The surface covered by this binder is a mostly helical patch of small ribosomal subunit protein bS20 from unclassified Candidatus Dependentiae, where small hydrophobic side chains lie among charged ones. The binder is a 118-residue nanobody (VHH). The changes in binding described here were not measured: they and the structures come from a computer model assessing predicted interfaces.

Target sequence: MANTKSAKKNIRKSEQRRLVNASRRTAVKTSIKKVNVALEAGATKEVAEQLLRTVSAELGRAKSKGTIHRNAAARRMSRLAKKVAGAYATK

Starting nanobody: EVQLQESGGGLVQAGGSLRLSCAASGSGSSFYFKGWYRQAPGKQREVVAVIFDDGLTGYVDSVKGRFTISRDNAKNTVYLQMNSLKPEDTAVYYCNVRRDSESGWNEWGKGTLVTVSS

Co-folded model of the target and the binder:
Amino acid sequence: MANTKSAKKNIRKSEQRRLVNASRRTAVKTSIKKVNVALEAGATKEVAEQLLRTVSAELGRAKSKGTIHRNAAARRMSRLAKKVAGAYATK
Amino acid sequence: EVQLQESGGGLVQAGGSLRLSCAASGSGSSFYFKGWYRQAPGKQREVVAVIFDDGLTGYVDSVKGRFTISRDNAKNTVYLQMNSLKPEDTAVYYCNVRRDSESGWNEWGKGTLVTVSS
């Protein structure tokens, strides 16, 4: 990558995209953190599910903008959804 | 260092109202999470209401429709309006804030007592 002139030229364009992608990755991280905090704080199922929808939206934006691969987005969403379902399951 | 000061607790008859405040002082950090918790005698501390930096709120089922959480970010203050109070709401109420800049960091107030008499 750093070994080719094509890769180095793309690094300048990638720098602008890197800043935008970092912002999107931060938004994804923050939305997931809010779900985890809601579970820890004992918020209602309704609130946790609303936060999950926000995670889904942020992952969708990151996927469509190329920040994250669709399979990685799906895996993160599936893991988080299972965690929420487990927190509110009837014992 | 962040310091939390709760106020507004007291003795009130069932059906009455109280408004709790929790002002944060110290460093000018923003908080992504603010919450009210309560602990009744002999019980574990439980969440009452939460508010996130985007304005999303959540409530425990027993207080929905009666309690409202709100905030003033310029003052780093979170409020809990408690209406239609019941004896079951008697507890020490604590505020909690969490800062995005440190993993796991959060701070608790010292608590304010709310007593609801029948």

Numbering runs sequentially along each chain, not by an antibody scheme. At the start, the binder's Tyr32 and Phe33 in CDR1 and Phe52 in CDR2 gathered around the target's Val37, while Leu56 lay against the target's Val47, Gln50 and Leu51. The binder's Asp53 and Arg98 formed salt bridges with target Lys34 and Glu40, respectively. Each candidate was made from, and compared with, the best design so far, called the parent sequence.

## Candidate 1: Leu56Arg + Tyr59Ala

Leu56Arg + Tyr59Ala left predicted affinity about the same. In CDR2, arginine kept leucine's packing against the target's Gln50 and Leu51, gave up Val47 and added a hydrogen bond to Thr54, perhaps an even trade. Position 59 only grazed target Thr44 with either side chain. The parent sequence stayed.

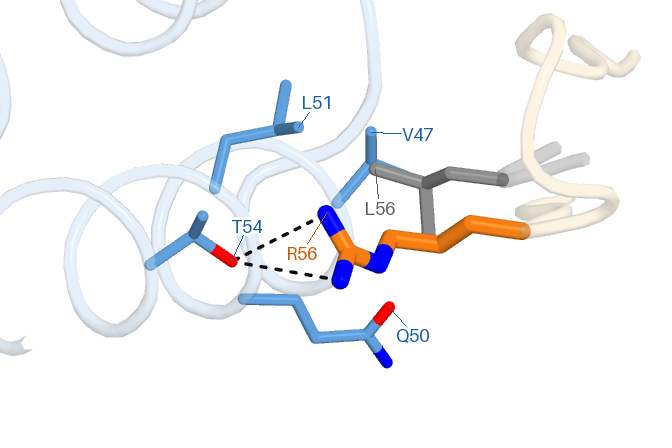
Leu56Arg beside Val47, Gln50, Leu51 and Thr54, with the old side chain gray, the new one orange and target residues blue. In every panel, a dashed line is a polar contact in that particular model; the text follows the consensus of the predictions, so the two can differ.

## Candidate 2: Leu56Tyr + Arg98His

Leu56Tyr + Arg98His gave a predicted loss and was dropped. The variant could not be placed reliably, so its contacts are unknown. Histidine, short and mostly neutral, would hardly replace the CDR3 arginine's salt bridge to target Glu40, but the bulky tyrosine may also have mattered.

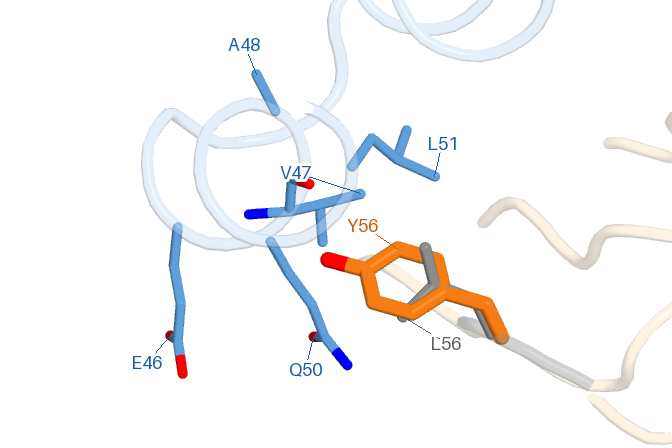
Leu56Tyr laid onto the parent's pose, near target Val47, Gln50 and Leu51.

## Candidate 3: Phe31Ile + Asn106Ser

No appreciable change was predicted for Phe31Ile + Asn106Ser. These CDR1 and CDR3 positions made no lasting contact with the target before or after, which probably explains the tolerance. Neither edit was kept.

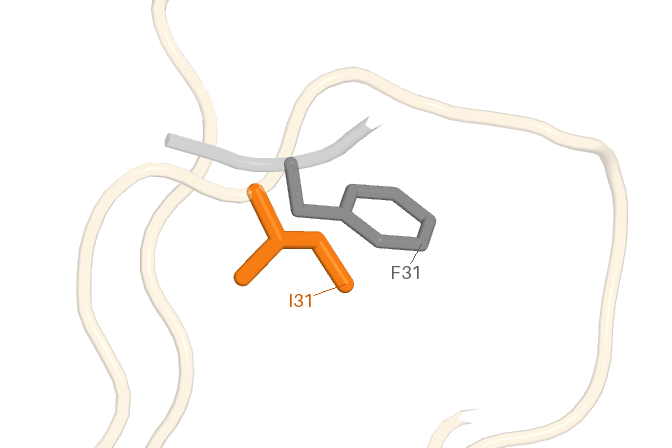
Phe31Ile, with no target residue close enough to draw.

## Candidate 4: Asp100Glu

Asp100Glu was neutral in the prediction and was not adopted. The CDR3 aspartate had only skimmed the target's Thr30 and Lys33. Glutamate made a backbone hydrogen bond to Lys33, and the binder's Trp105 reached target Glu40, but these added contacts brought no evident benefit.

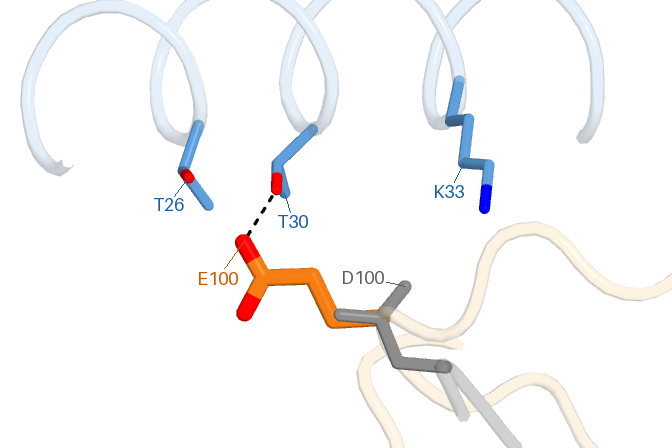
Asp100Glu with target Thr26, Thr30 and Lys33.

## Candidate 5: Leu56Val

With Leu56Val, predicted affinity held roughly level, and the parent sequence stood. Valine is hydrophobic but shorter than leucine. Whether it still reached the target's Val47, Gln50 and Leu51 is unclear, because its binding position was uncertain.

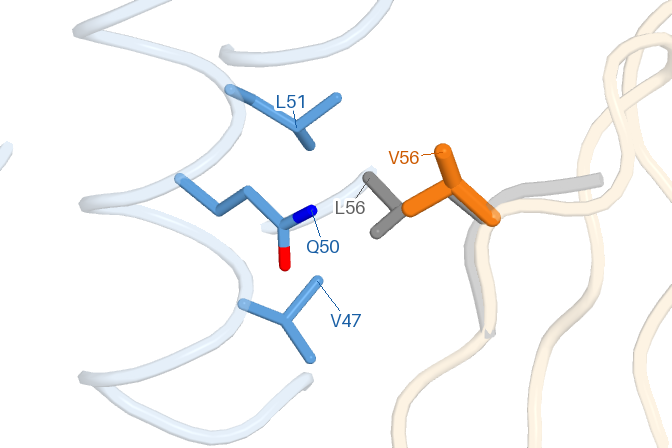
Leu56Val laid onto the parent's pose, beside target Val47, Gln50 and Leu51.

## Candidate 6: Arg98Glu

Arg98Glu was expected to reduce affinity and was discarded. Arginine had rested on the target's Val37 and paired with Glu40. Reversing the charge would put two acids together, a plausible cause, although no dependable pose emerged to confirm it.

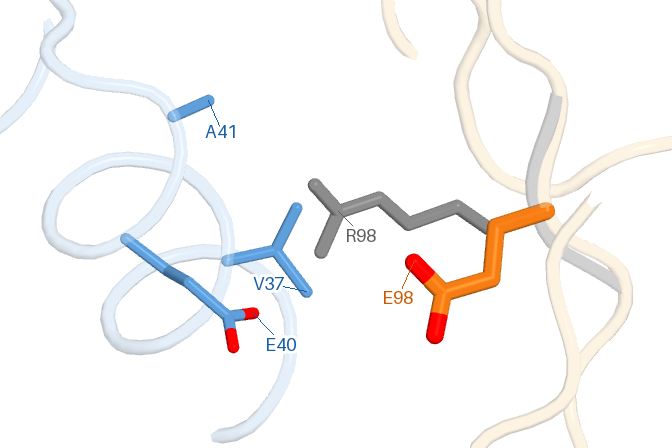
Arg98Glu laid onto the parent's pose, near target Val37, Glu40 and Ala41.

## Candidate 7: Phe52Asp + Asp53Glu

A predicted loss followed Phe52Asp + Asp53Glu, so the parent sequence remained. Phe52 had covered the target's Lys34, Val37, Ala38 and Leu51, a largely nonpolar surface ill suited to a carboxylate. Lengthening Asp53 could also have disturbed its salt bridge to Lys34. The new arrangement was unresolved, and the two effects cannot be separated.

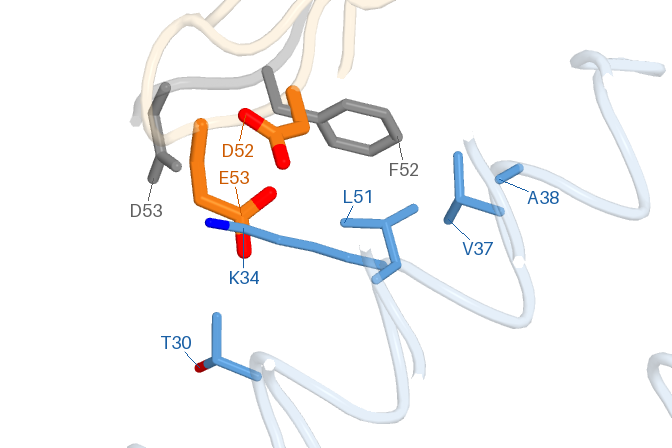
Phe52Asp + Asp53Glu laid onto the parent's pose, near target Lys34, Val37, Ala38 and Leu51.

## Candidate 8: Gly58Ala

Gly58Ala produced a large predicted gain and became the parent sequence. The CDR2 glycine had only brushed target Val47, whereas alanine packed against Gln50, and the whole binder shifted. Its framework Tyr37 gained a hydrogen bond to the backbone of target Ala41, and its own Val47 moved from Ala41 onto the target's Ala43 and Thr44. Binder Phe52 left target Ala38, and the Asp53 salt bridge broke.

One methyl group buries little surface, so the benefit probably came from the new seating as a whole.

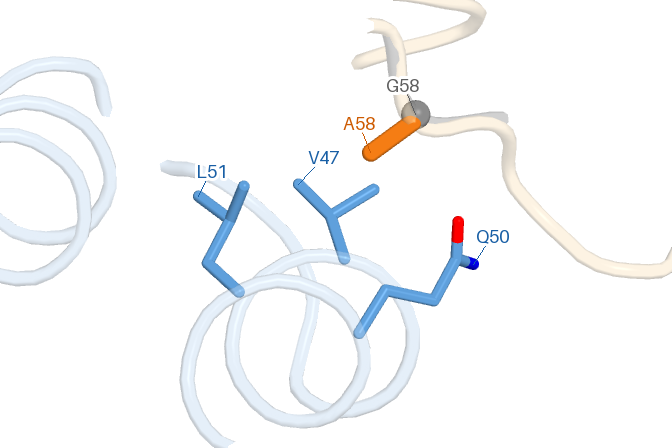
Gly58Ala with target Val47, Gln50 and Leu51, the old binder laid onto the new pose.

## Candidate 9: Tyr32Met

Tyr32Met was expected to reduce affinity and was set aside. In the shifted pose, tyrosine had hydrogen-bonded to the backbone of target Thr30 and lain across Lys33, Lys34 and Val37. Methionine held only the two lysines, and binder Leu56 lost touch with Lys34. A flexible chain apparently covered this patch less well than a flat ring.

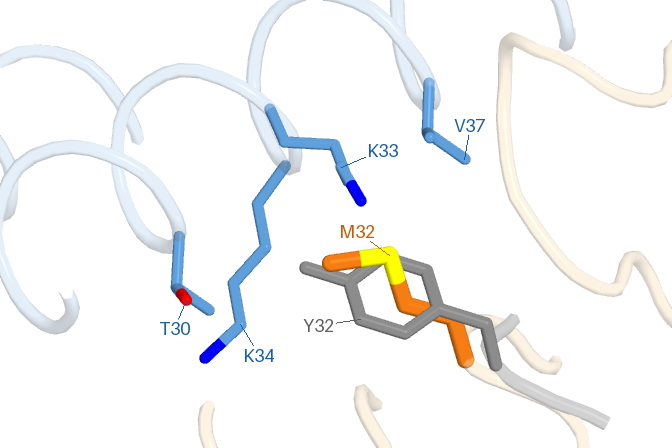
Tyr32Met against target Thr30, Lys33, Lys34 and Val37.

## Candidate 10: Thr57Ser + Ser103Thr

Thr57Ser + Ser103Thr yielded a predicted gain, and both edits were carried forward. Thr57 had scarcely met target Gln50, and neither new residue made a steady contact. Yet binder Leu56 now packed on target Thr54, and Ala58 on Leu51. CDR2 may have settled more closely, although neither edit can be credited alone.

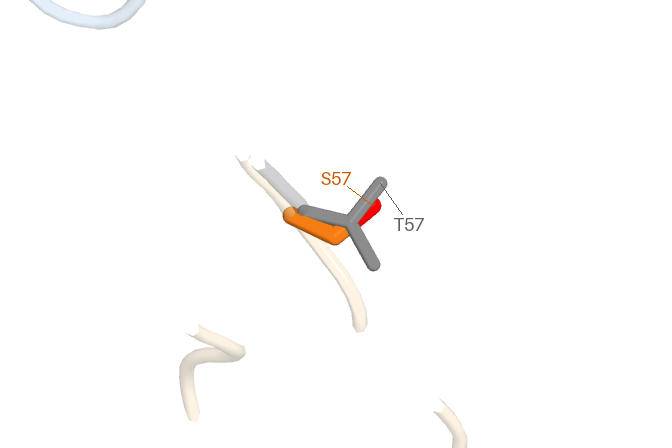
Thr57Ser, with no target residue near enough to show.

## Candidate 11: Asp54Glu + Arg98Tyr

For Asp54Glu + Arg98Tyr the prediction was a loss, and the pair was dropped. Binder Asp54 by now formed the salt bridge to target Lys34, and glutamate preserved it while adding packing. Arg98 had rested on target Ala41, but tyrosine met Lys33 instead, in a different pose. The rearrangement may have cost more than the new contacts returned.

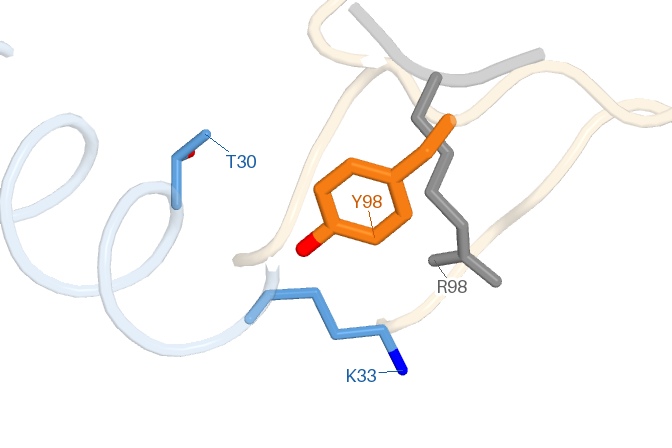
Arg98Tyr near target Thr30 and Lys33, the old binder laid onto the new pose.

## Candidate 12: Phe52Met + Ala58His

Phe52Met + Ala58His brought a large predicted loss and went no further. Phe52 had packed on the target's Lys34, Val37 and Leu51, and Ala58 on Val47, Gln50 and Leu51. Histidine might crowd a space suited to a methyl group, and methionine lacks the ring's broad face. With no trustworthy pose, both explanations remain tentative.

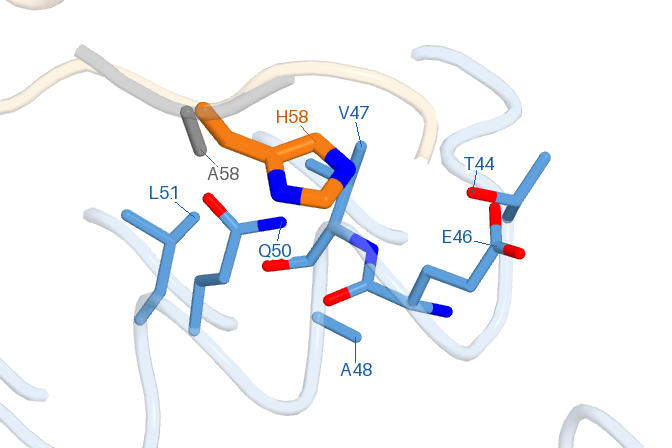
Ala58His laid onto the parent's pose, near target Val47, Gln50 and Leu51.

## Candidate 13: Tyr32Leu + Asp54Glu

Tyr32Leu + Asp54Glu was expected to reduce affinity sharply and was not kept. The pose changed, and leucine touched the target's Thr30 and Lys34 but lost tyrosine's contacts with Lys33 and Val37. Glu54 retained the salt bridge to Lys34. The missing ring is a likely contributor, though Asp54Glu was never tested alone.

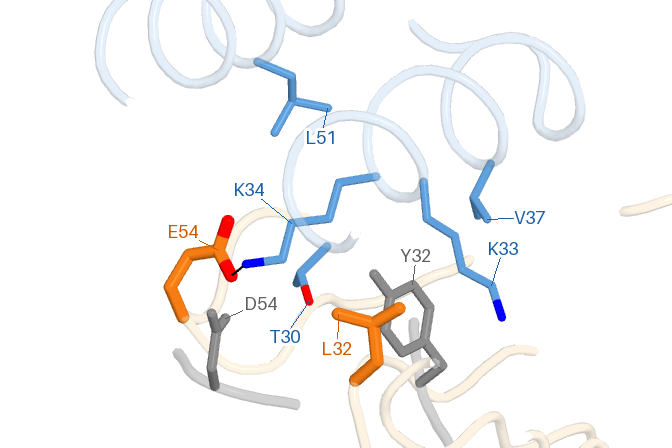
Tyr32Leu + Asp54Glu with target Thr30, Lys33, Lys34, Val37 and Leu51.

## Candidate 14: Ser101Leu

Ser101Leu registered a predicted loss, leaving the parent sequence in place. The CDR3 serine had touched target Val37, and leucine reached Glu40 as well. A nonpolar group may have shielded that carboxylate from water, but the contacts offer no clear explanation.

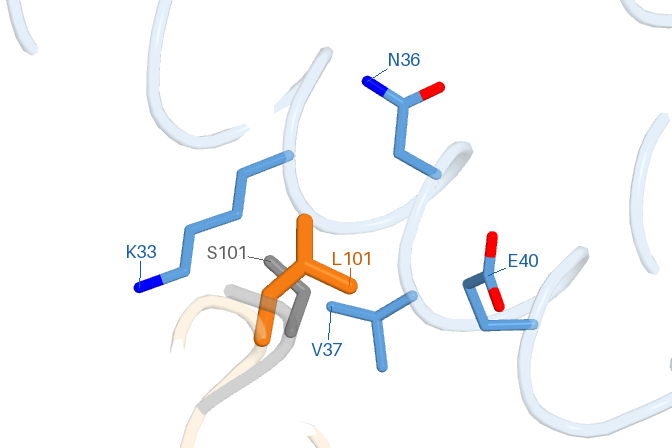
Ser101Leu near target Lys33, Asn36, Val37 and Glu40.

## Candidate 15: Tyr32Phe + Asp100Asn

Tyr32Phe + Asp100Asn was expected to enhance affinity and became the parent sequence. Phenylalanine kept the ring's packing on the target's Lys33, Lys34 and Val37 and extended it to Thr30. Where aspartate had hardly touched Lys33, asparagine hydrogen-bonded to it through both backbone and side chain. Together these apparently outweighed the contacts that binder Phe52 and Ser101 lost with Val37.

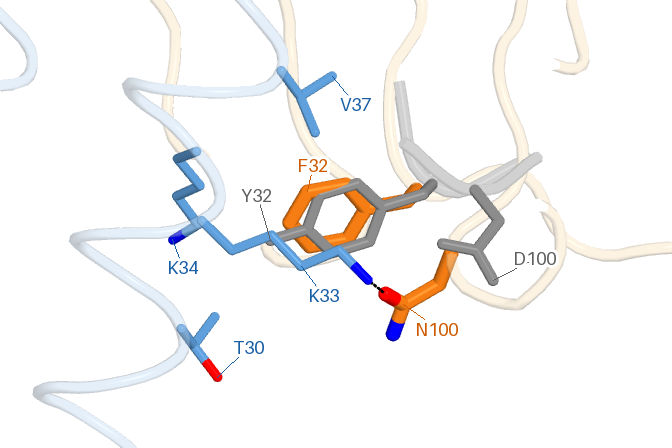
Tyr32Phe + Asp100Asn with target Thr30, Lys33, Lys34 and Val37.

## Candidate 16: Phe32Tyr + Asn100Leu

Phe32Tyr + Asn100Leu led to a predicted loss and was discarded. Tyrosine gave up the packing on target Thr30, and leucine, whose side chain cannot hydrogen-bond, merely rested against Lys33. Binder Phe52 regained target Val37, seemingly too little to compensate. Both positions changed again, so their shares remain unknown.

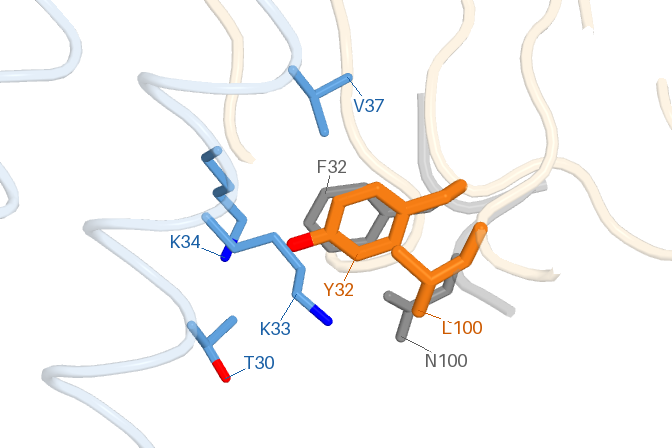
Phe32Tyr + Asn100Leu with target Thr30, Lys33, Lys34 and Val37.

## Candidate 17: Phe32Leu + Phe33Met

The predicted loss from Phe32Leu + Phe33Met was large, and the parent sequence stayed. Leu32 kept the target's Lys33 and Val37 but lost Thr30 and Lys34, while Met33 kept Val37 but lost Ala41. Binder Asn100 also lost its backbone hydrogen bond. Removing both CDR1 rings probably left too much of the helix uncovered.

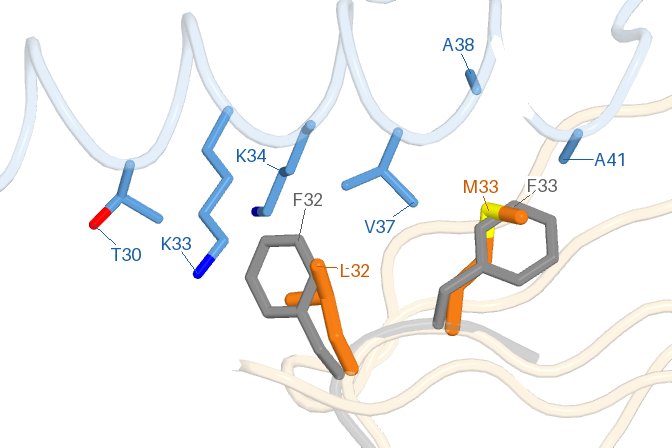
Phe32Leu + Phe33Met with target Thr30, Lys33, Lys34, Val37 and Ala41.

## Candidate 18: Arg99Leu

Arg99Leu made little difference to predicted affinity and was not retained. Neither side chain at this CDR3 position engaged the target steadily. Neighboring Asn100 lost its backbone hydrogen bond to target Lys33, suggesting that this bond alone mattered little.

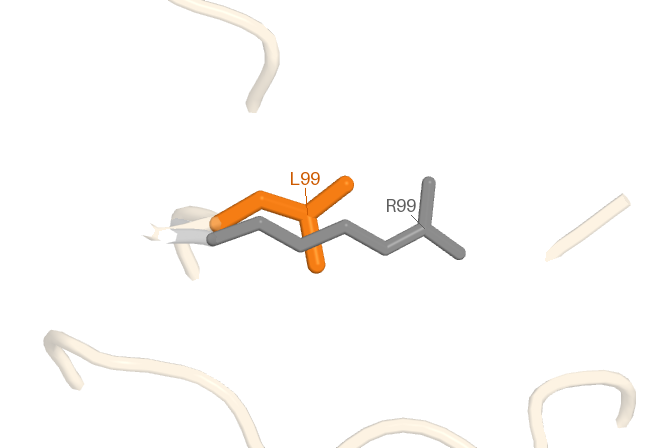
Arg99Leu, with no target residue within drawing range.

## What the target wants from a binder

The best design was candidate 15, carrying Tyr32Phe + Thr57Ser + Gly58Ala + Asp100Asn + Ser103Thr. Its interface was confidently modelled, with a large predicted gain over the start.

Final nanobody: EVQLQESGGGLVQAGGSLRLSCAASGSGSSFFFKGWYRQAPGKQREVVAVIFDDGLSAYVDSVKGRFTISRDNAKNTVYLQMNSLKPEDTAVYYCNVRRNSETGWNEWGKGTLVTVSS

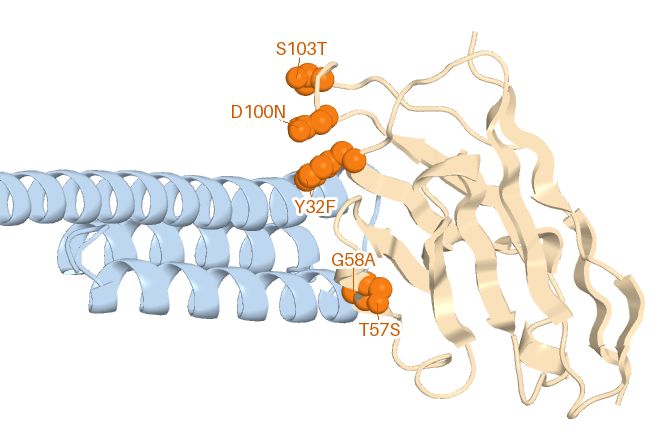
The final complex, with the target pale blue, the binder pale orange and side chains that differ from the start as orange spheres.

The predictions favor aromatic rings along the target's helix: binder Phe32 over Thr30, Lys33, Lys34 and Val37, Phe33 over Val37 and Ala41, and Phe52 over Lys34 and Leu51. Position 32 has the most direct evidence, since the other rings were replaced only in paired edits. At binder position 58 they favor a small alanine against target Val47 and Gln50. Position 56 seemed more permissive, though it was varied only before the pose shifted.

Around this core, the favored design offers Asp54 to target Lys34, a hydrogen-bonding Asn100 to Lys33 and Arg98 to Ala41. Its framework Tyr37 and Val47 hold the target's stretch from Ala41 to Thr44. Binder Asp61 and Lys64 sit near like charges, target Glu46 and Arg53 respectively, but were never edited.

The predictions argue against nonaromatic side chains at binder position 32, an acid at 98 and leucine at 101. Less directly, they discourage losing the ring at 33 or 52 and adding bulk at 58.